# Nanobody substitutions against a DUF4325 domain-containing protein

The target is a DUF4325 domain-containing protein from an unclassified Methanimicrococcus: MIIQAKNYISTGFGSNDAKTISNLIDDLLRKEESVTIDFSGIDFYCTYFFNRGFTFRLDTMSQEEYDSKIKIIGLNKTGTAAYNLSYDNSVDYFKIPFEMRKARNEEIAELVEELIN

The starting nanobody, numbered sequentially rather than by an antibody scheme: QVQLVETGGGLVQAGGSLRLSCVASGGTVSKYEFGWFRQAPGKERDFVAGITRKGGKTYYQDSVKGRFTISRDNAKNTVYLQMNSLKPEDTAVYYCKATDLTADDYFNSYNVWGRGTLVTVSS

Backbone model:
């Protein structure tokens, strides 16, 4: 099944757009073996969009399973670079032991709390 | 932007030791979380060892526990991987990674990698 991203989101940049596309993918994968997202017509991208919309799934999916179920086409040059960076970072992040990832998240929360009055 | 250069790789016999160095420039090692990863030919890059930014807690892949030690020297702006009791299966390119925890994403949006250093362990 091929989905036109521009029918659901305006950019590959905002956190709301990432949430919208993530929920759509989850809904479709309940019914379909795979989904293809066509980004034709979307010009602006960041790695956070792909982290939250797509590649966080590498926590629970192997690379083989992820690549078989989730396909992306129609990215421009900057979108391709952002997606590849998101994918590569996520592969390496989820290889870090869970206890170290937990320690990182606790440290980030402490840093944010220290910055707030 | 911080840059990372790994040194200390080479050829070593099984049972031998090597110390890898990751020298940081353009930033201080005390500001980052660090990890060592390795990639054997035809394999995915895998986690080896990590050290937290605050407190200096260390974490290791099971296959290297007791043999490898990650450490940080703030005065030399360097992160080390001491590798003892080396085995042929430890043969890989070893990469240093710095992670900036001030990023606003839960698994980070900003990593810096070194270029890698080759370790070959002969039987």
């Amino acid at each position: 099944m091929i989905i036109q991203a521009k029918n659901y989101i305006s950019t590959g940049f905002g956190s709301n757009d990432a949430k919208t596309i993530s929920n759509l993918i989850d809904d479709l994968l309940r019914k379909e073996e795979s989904v293809t997202i066509d980004f034709s017509g979307i010009d602006f991208y960041c790695t956070y969009f792909f982290n939250r919309g797509f590649t966080f799934r590498l926590d629970t999916m192997s690379q083989e399973e992820y690549d078989s179920k989730i396909k992306i086409i129609g990215l421009n040059k900057t979108g391709t670079a952002a997606y590849n960076l998101s994918y590569d970072n996520s592969v390496d992040y989820f290889k870090i032991p869970f206890e170290m990832r937990k320690a990182r998240n606790e440290e980030i929360a402490e840093l944010v709390e220290e910055l707030i009055n | 932007q911080v840059q990372l250069v790994e040194t200390g790789g080479g050829l070593v016999q099984a049972g031998g030791s090597l110390r890898l160095s990751c020298v940081a420039s353009g930033g201080t090692v005390s500001k980052y979380e660090f990890g060592w990863f390795r990639q054997a030919p035809g394999k995915e890059r895998d986690f080896v060892a990590g050290i937290t930014r605050k407190g200096g807690k260390t974490y290791y892949q099971d296959s290297v526990k007791g043999r490898f030690t990650i450490s940080r020297d703030n005065a030399k702006n360097t992160v080390y991987l001491q590798m003892n009791s080396l085995k042929p299966e430890d043969t890989a390119v070893y990469y240093c990674k710095a992670t900036d925890l001030t990023a606003d994403d839960y698994f980070n949006s900003y990593n810096v990698w070194g270029r890698g250093t080759l370790v070959t362990v002969s039987s």

All structures are computed, and every binding outcome is a prediction drawn from them, not a measurement.

## Y106→P and F107→I

In the binder's CDR3, Y106 only grazes the target, while F107 rests on target N51 and Y93. Should Y106→P with F107→I be avoided?

No, it boosts predicted binding, and this mutant becomes the template for further substitutions. P106 nestles against target Y93, R104 and I108, with a backbone hydrogen bond to R104. I107 keeps the old contacts and adds target N89, S90 and F94. Compact side chains probably seat the loop better, though neither can be credited alone.

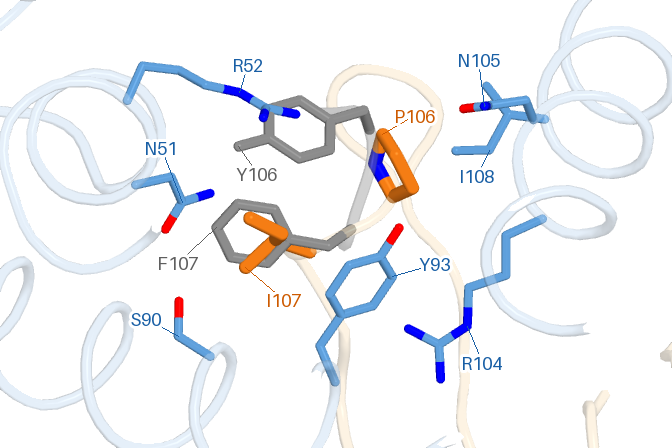
Y106→P and F107→I near target N51, Y93 and R104, with old side chains gray, new ones orange and target residues blue. Each close-up shows one of several predicted models, with close polar atoms joined by dashes; the discussion ignores those that don't recur across predictions.

## R53→P and I107→P

CDR2's R53 forms a salt bridge with target E114, and binder I107 lies against target N51 and Y93. Is there any benefit from proline at both positions?

None: the pair is a large predicted liability. No reliable binding arrangement emerges. Proline removes a charge at 53 and bulk at 107, and may distort either loop.

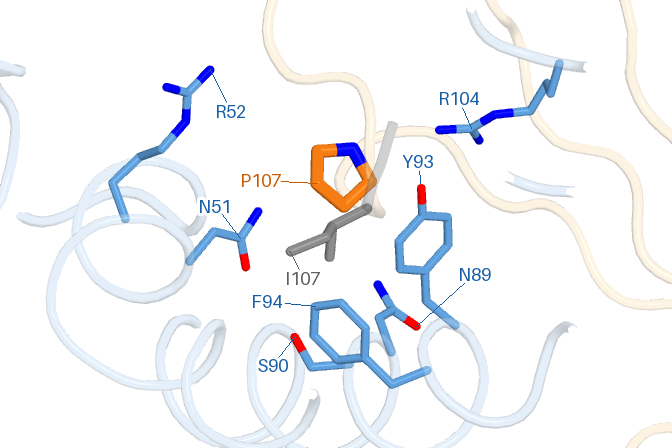
I107→P near target N51, Y93 and F94.

## L101→P and S109→G

In CDR3, L101 leans on target R104, and S109 brushes target N89 and R104. Were the binder to carry L101→P and S109→G, how would it fare?

Likely far worse than the template. P101 still meets target R104 and G109 makes no lasting contact, but binder R53 and D105 lose salt bridges. Altered backbone flexibility may shift CDR3.

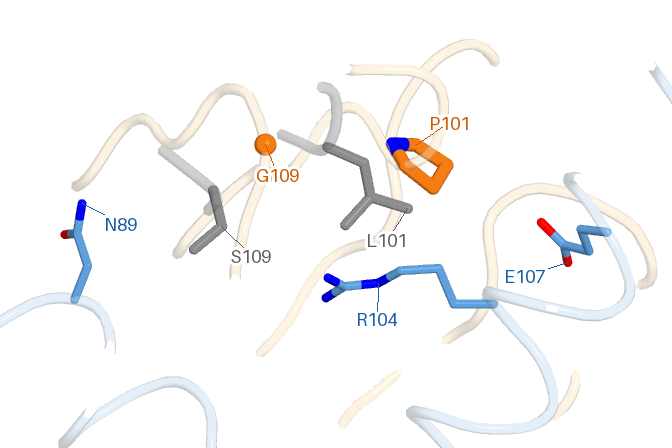
L101→P and S109→G near target N89, R104 and E107.

## G50→Y and Y59→M

In CDR2, G50 skims target M100, and Y59 covers target E99 and M100. Do G50→Y and Y59→M hurt or help?

They hurt predicted binding badly, leaving no dependable model of the complex. Tyrosine may crowd the space glycine leaves, while methionine lacks the old ring's flat face.

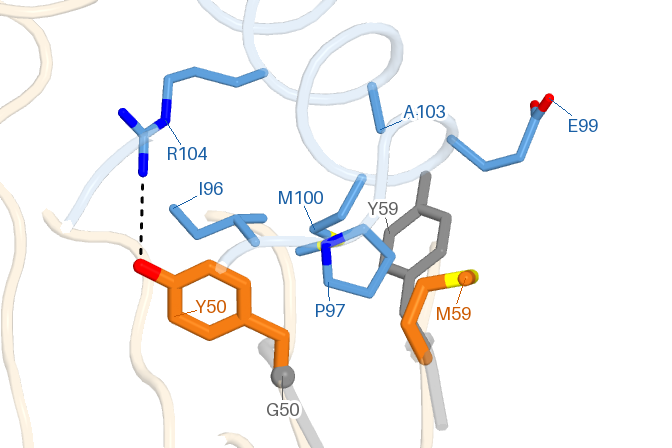
G50→Y and Y59→M near target E99 and M100.

## L101→M and I107→R

Binder L101 touches target R104, and binder I107 sits among target N51, Y93 and F94. Should L101→M with I107→R be considered a gain-of-binding mutant?

No, it loses predicted binding. M101 extends to target E107 and I108, and R107 makes hydrogen bonds, but its positive charge lands near target R52. Repulsion may outweigh the gains.

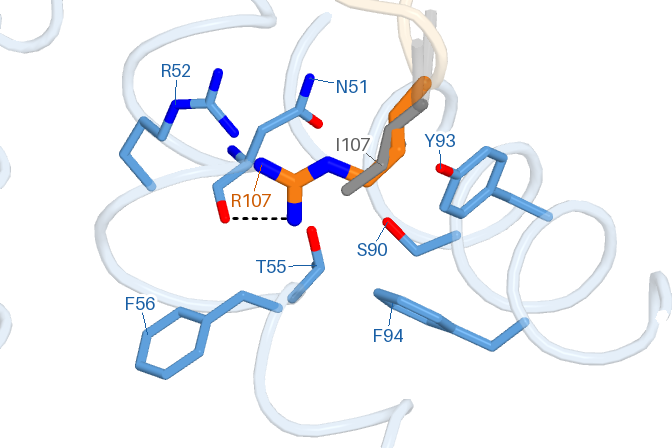
I107→R near target N51, R52 and Y93.

## E33→F and D105→G

CDR1's E33 touches target M100 and pairs with target R104. CDR3's D105 contacts target Y48, hydrogen-bonds to N51 and pairs with R52. With E33→F and D105→G, is binding tightened or loosened?

Greatly loosened, by the look of the prediction, which finds no convincing placement. Removing acids that face target arginines is a plausible cause.

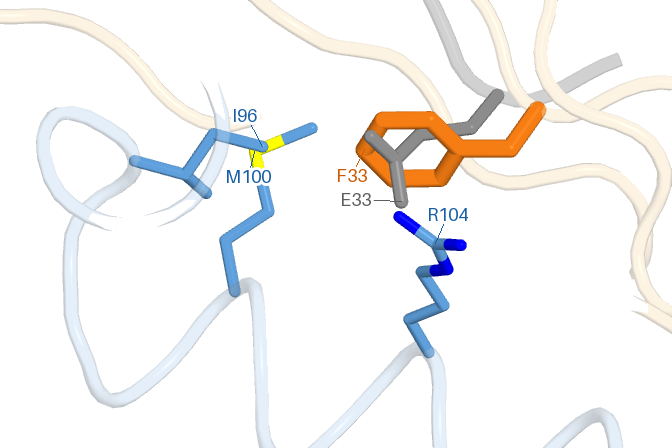
E33→F near target I96, M100 and R104.

## E33→Y and I51→T

Binder E33 offsets the charge of target R104, while CDR2's I51 hardly reaches target M100. Should E33→Y with I51→T be avoided?

Yes, predicted binding drops sharply, and the binder's position is uncertain. Tyrosine cannot replace the salt bridge, though threonine might also disturb the nanobody's core.

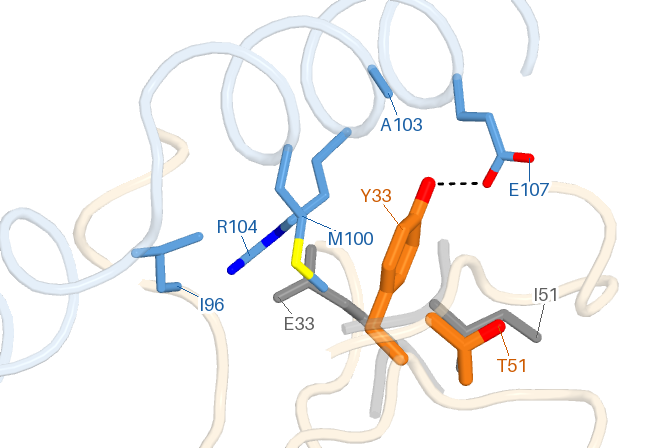
E33→Y and I51→T near target M100 and R104.

## D105→G and S109→D

Binder D105 engages target Y48, N51 and R52, while binder S109 makes only glancing contact. Is there any benefit from D105→G with S109→D?

None; predicted binding is weaker. G105 abandons all those partners. D109 hydrogen-bonds to target T47, but an acid there apparently does not compensate.

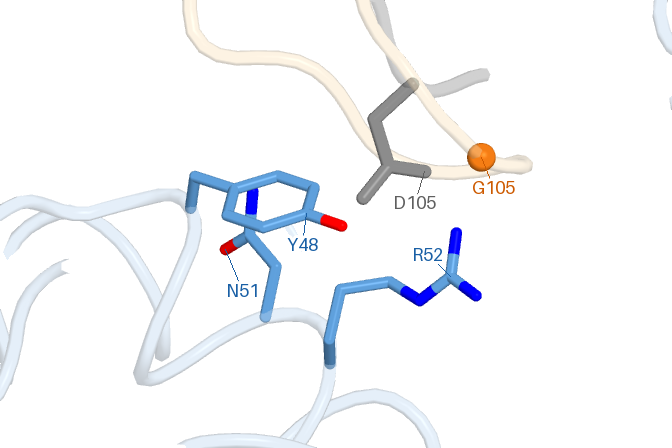
D105→G near target Y48, N51 and R52.

## R53→G and Y59→N

Binder R53 pairs with target E114, and binder Y59 lies over target E99 and M100. How would a mutant with R53→G and Y59→N fare against the template?

Likely far worse, with no trustworthy docking geometry. CDR2 gives up both a charge and an aromatic surface, and either could matter.

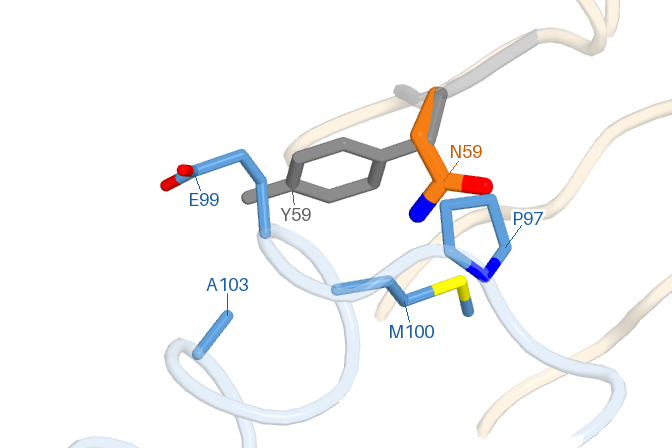
Y59→N near target E99 and M100, with the mutant overlaid on the template's pose.

## K54→R and S109→G

CDR2's K54 forms a salt bridge with target E114 and a backbone hydrogen bond to target E107. Binder S109 sits at the fringe of the interface. Do K54→R and S109→G hurt or help?

They help predicted binding, and the template now carries both. R54 keeps lysine's interactions and also pairs with target E110, while binder N108 gains a hydrogen bond to target N89. Arginine's broad charged tip plausibly suits this acidic helix, although glycine may contribute.

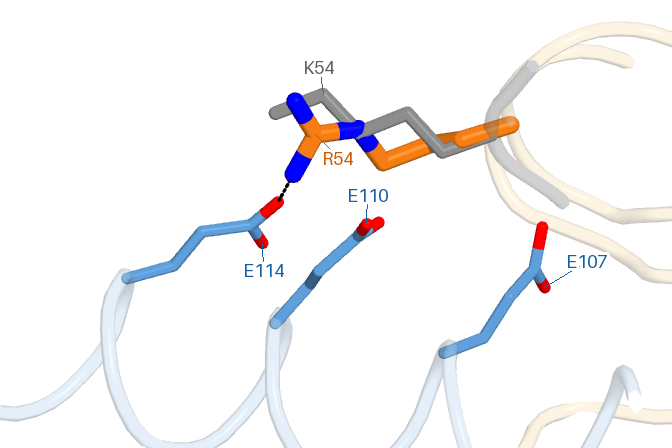
K54→R near target E107, E110 and E114.

## A103→L and I107→F

CDR3's A103 just reaches target I108, L111, V112 and L115. Binder I107 contacts target N51, N89, S90 and Y93. Is A103→L with I107→F a gain-of-binding mutant?

No, predicted binding declines. L103 finds no stable contact, and F107 loses target N89 and S90. A flat ring seems to fit less well than branched isoleucine.

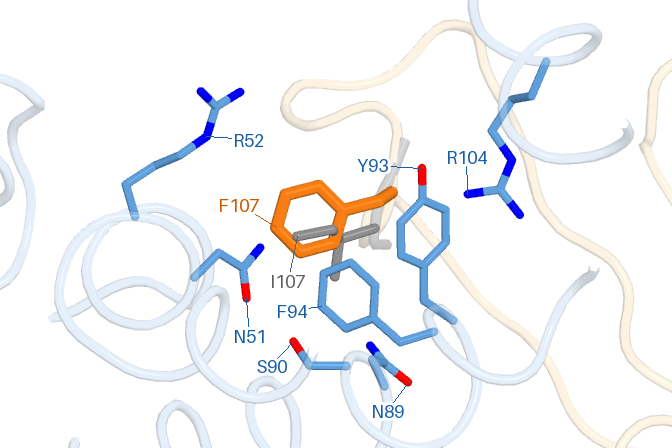
I107→F near target N51, N89, S90 and Y93.

## I51→F and I107→Y

Binder I51 grazes target M100, and binder I107 reaches across to target N89 and S90. Do I51→F and I107→Y tighten or loosen binding?

They loosen it considerably in the prediction. F51 remains marginal to the interface. Y107 gains target F94 but, like phenylalanine, misses N89 and S90. Ring shape may again be responsible, as may crowding at binder position 51.

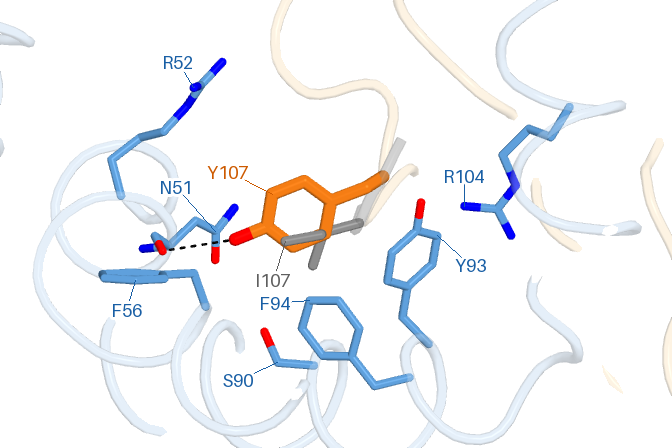
I107→Y near target N51, Y93 and F94.

## R53→V and A103→L

In this template, binder R53 pairs with target E107 and E114 and rests against L111. Binder A103 skims the hydrophobic patch around target I108. Should R53→V with A103→L be avoided?

Yes, predicted binding falls steeply. V53 keeps only a backbone hydrogen bond to target E107, and L103 again lacks a steady partner. The lost charge is the likeliest explanation.

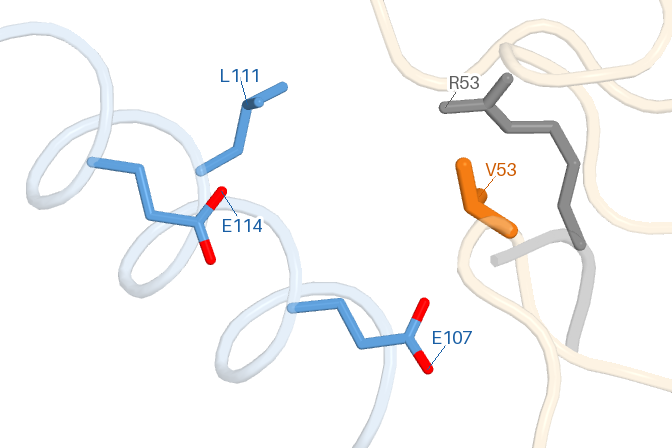
R53→V near target E107, L111 and E114.

## R54→H and N108→S

Binder R54 pairs with target E110 and E114, while CDR3's N108 hydrogen-bonds to target N51 and N89. Is there any benefit from R54→H with N108→S?

None; the predicted loss is large. H54 drops the salt bridges, and S108 holds only target N51. Both replacements are shorter and histidine is mostly uncharged, so reach and charge probably suffer together.

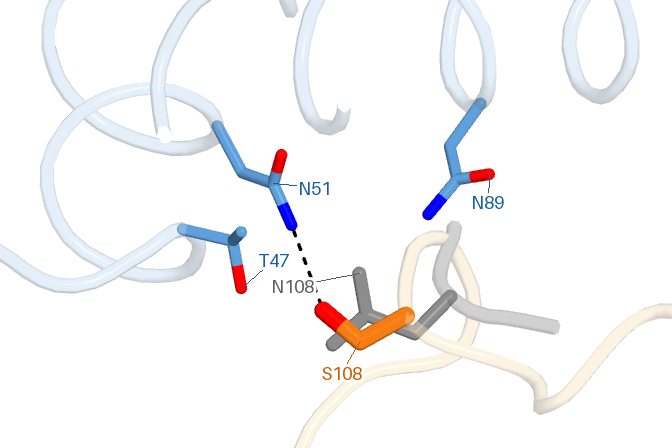
N108→S near target T47, N51 and N89.

## E33→W and T99→Q

Binder E33 forms its salt bridge with target R104, which CDR3's T99 scarcely meets. How would the binder fare with E33→W and T99→Q?

Likely far worse than the template. W33 lies against target I96 and M100, and Q99 stays peripheral. The salt bridge disappears, and binder L101 and P106 lose interactions with target R104. Hydrophobic contact appears a poor trade for this charge pair.

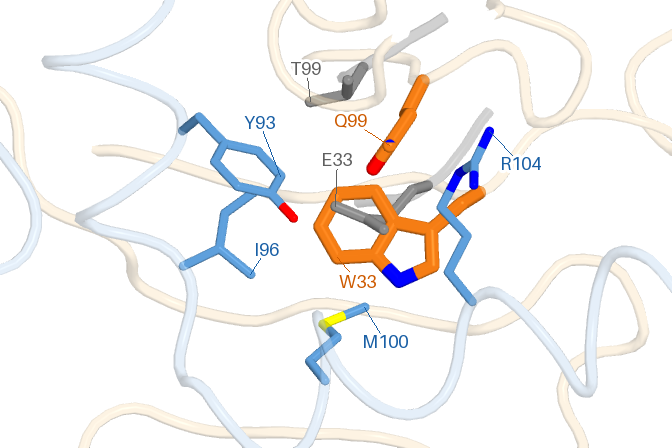
E33→W and T99→Q near target I96, M100 and R104.

## L101→I and A103→L

Binder L101 rests on target R104, and binder A103 lightly touches target I108 and L111. Do L101→I and A103→L hurt or help?

They help predicted binding, and both enter the template. I101 spans target R104, E107 and I108, while L103 now settles onto target I108 and L111. Since leucine at 103 found no hold in earlier mutants, its fit may depend on its neighbours, perhaps I101.

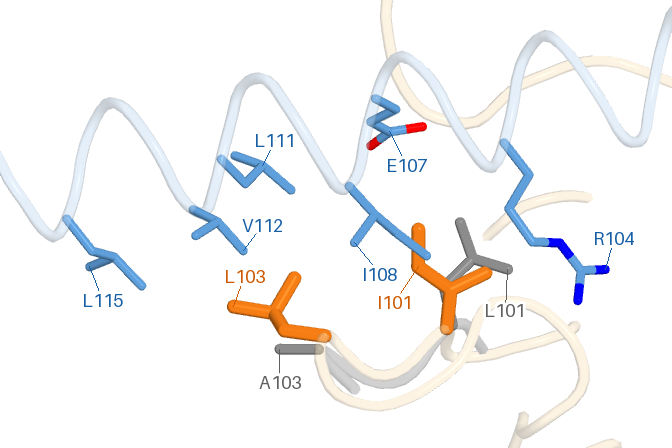
L101→I and A103→L near target R104, I108 and L111.

## G55→S and D100→L

Neither CDR2's G55 nor CDR3's D100 keeps contact with the target. Should G55→S with D100→L be considered a gain-of-binding mutant?

No, predicted binding is about the same, so the template stands. Neither new residue engages the target, which probably explains the indifference.

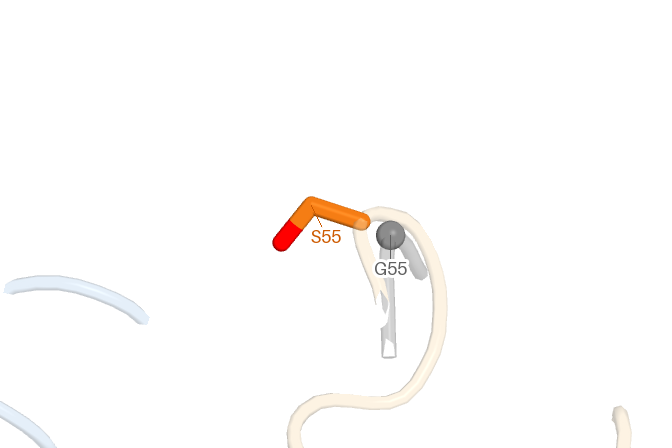
G55→S, with no target residue close enough to draw.

## What the target wants

The best design carries K54→R, L101→I, A103→L, Y106→P, F107→I and S109→G, and is predicted to bind far better than the start: QVQLVETGGGLVQAGGSLRLSCVASGGTVSKYEFGWFRQAPGKERDFVAGITRRGGKTYYQDSVKGRFTISRDNAKNTVYLQMNSLKPEDTAVYYCKATDITLDDPINGYNVWGRGTLVTVSS

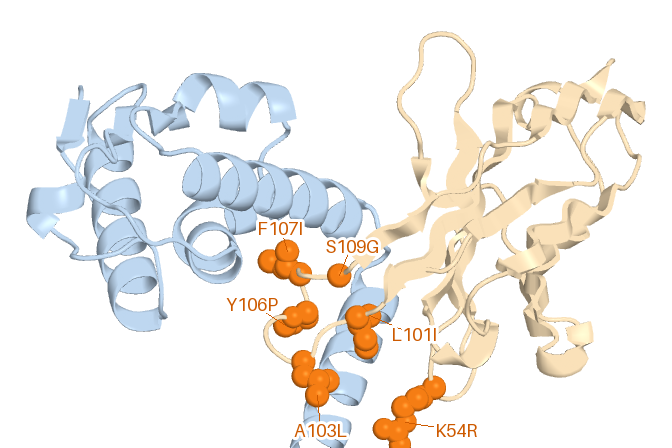
The final complex, with the target pale blue, the binder pale orange and side chains that differ from the start as orange spheres.

Because substitutions come in pairs, individual preferences remain inferences. The predictions favor matched charges: binder E33 against target R104, D105 against target R52, and arginines at binder 53 and 54 against target E107 and E114. Framework E44 also pairs with target K95, though it is never varied.

They also favor snug nonpolar side chains in CDR3: I101 and L103 along target R104, I108 and L111, P106 against target Y93, and I107 among target N51, N89, S90, Y93 and F94. Binder F47 and Y59 supply rings against target M100, and binder N108 hydrogen-bonds to target N51.

The predictions disfavor aromatics at binder 33, rings or arginine at 107, proline at 101, and stripping the charge from 53, 54 or 105. Mutants that alter binder 50, 51 or 59 also fare poorly.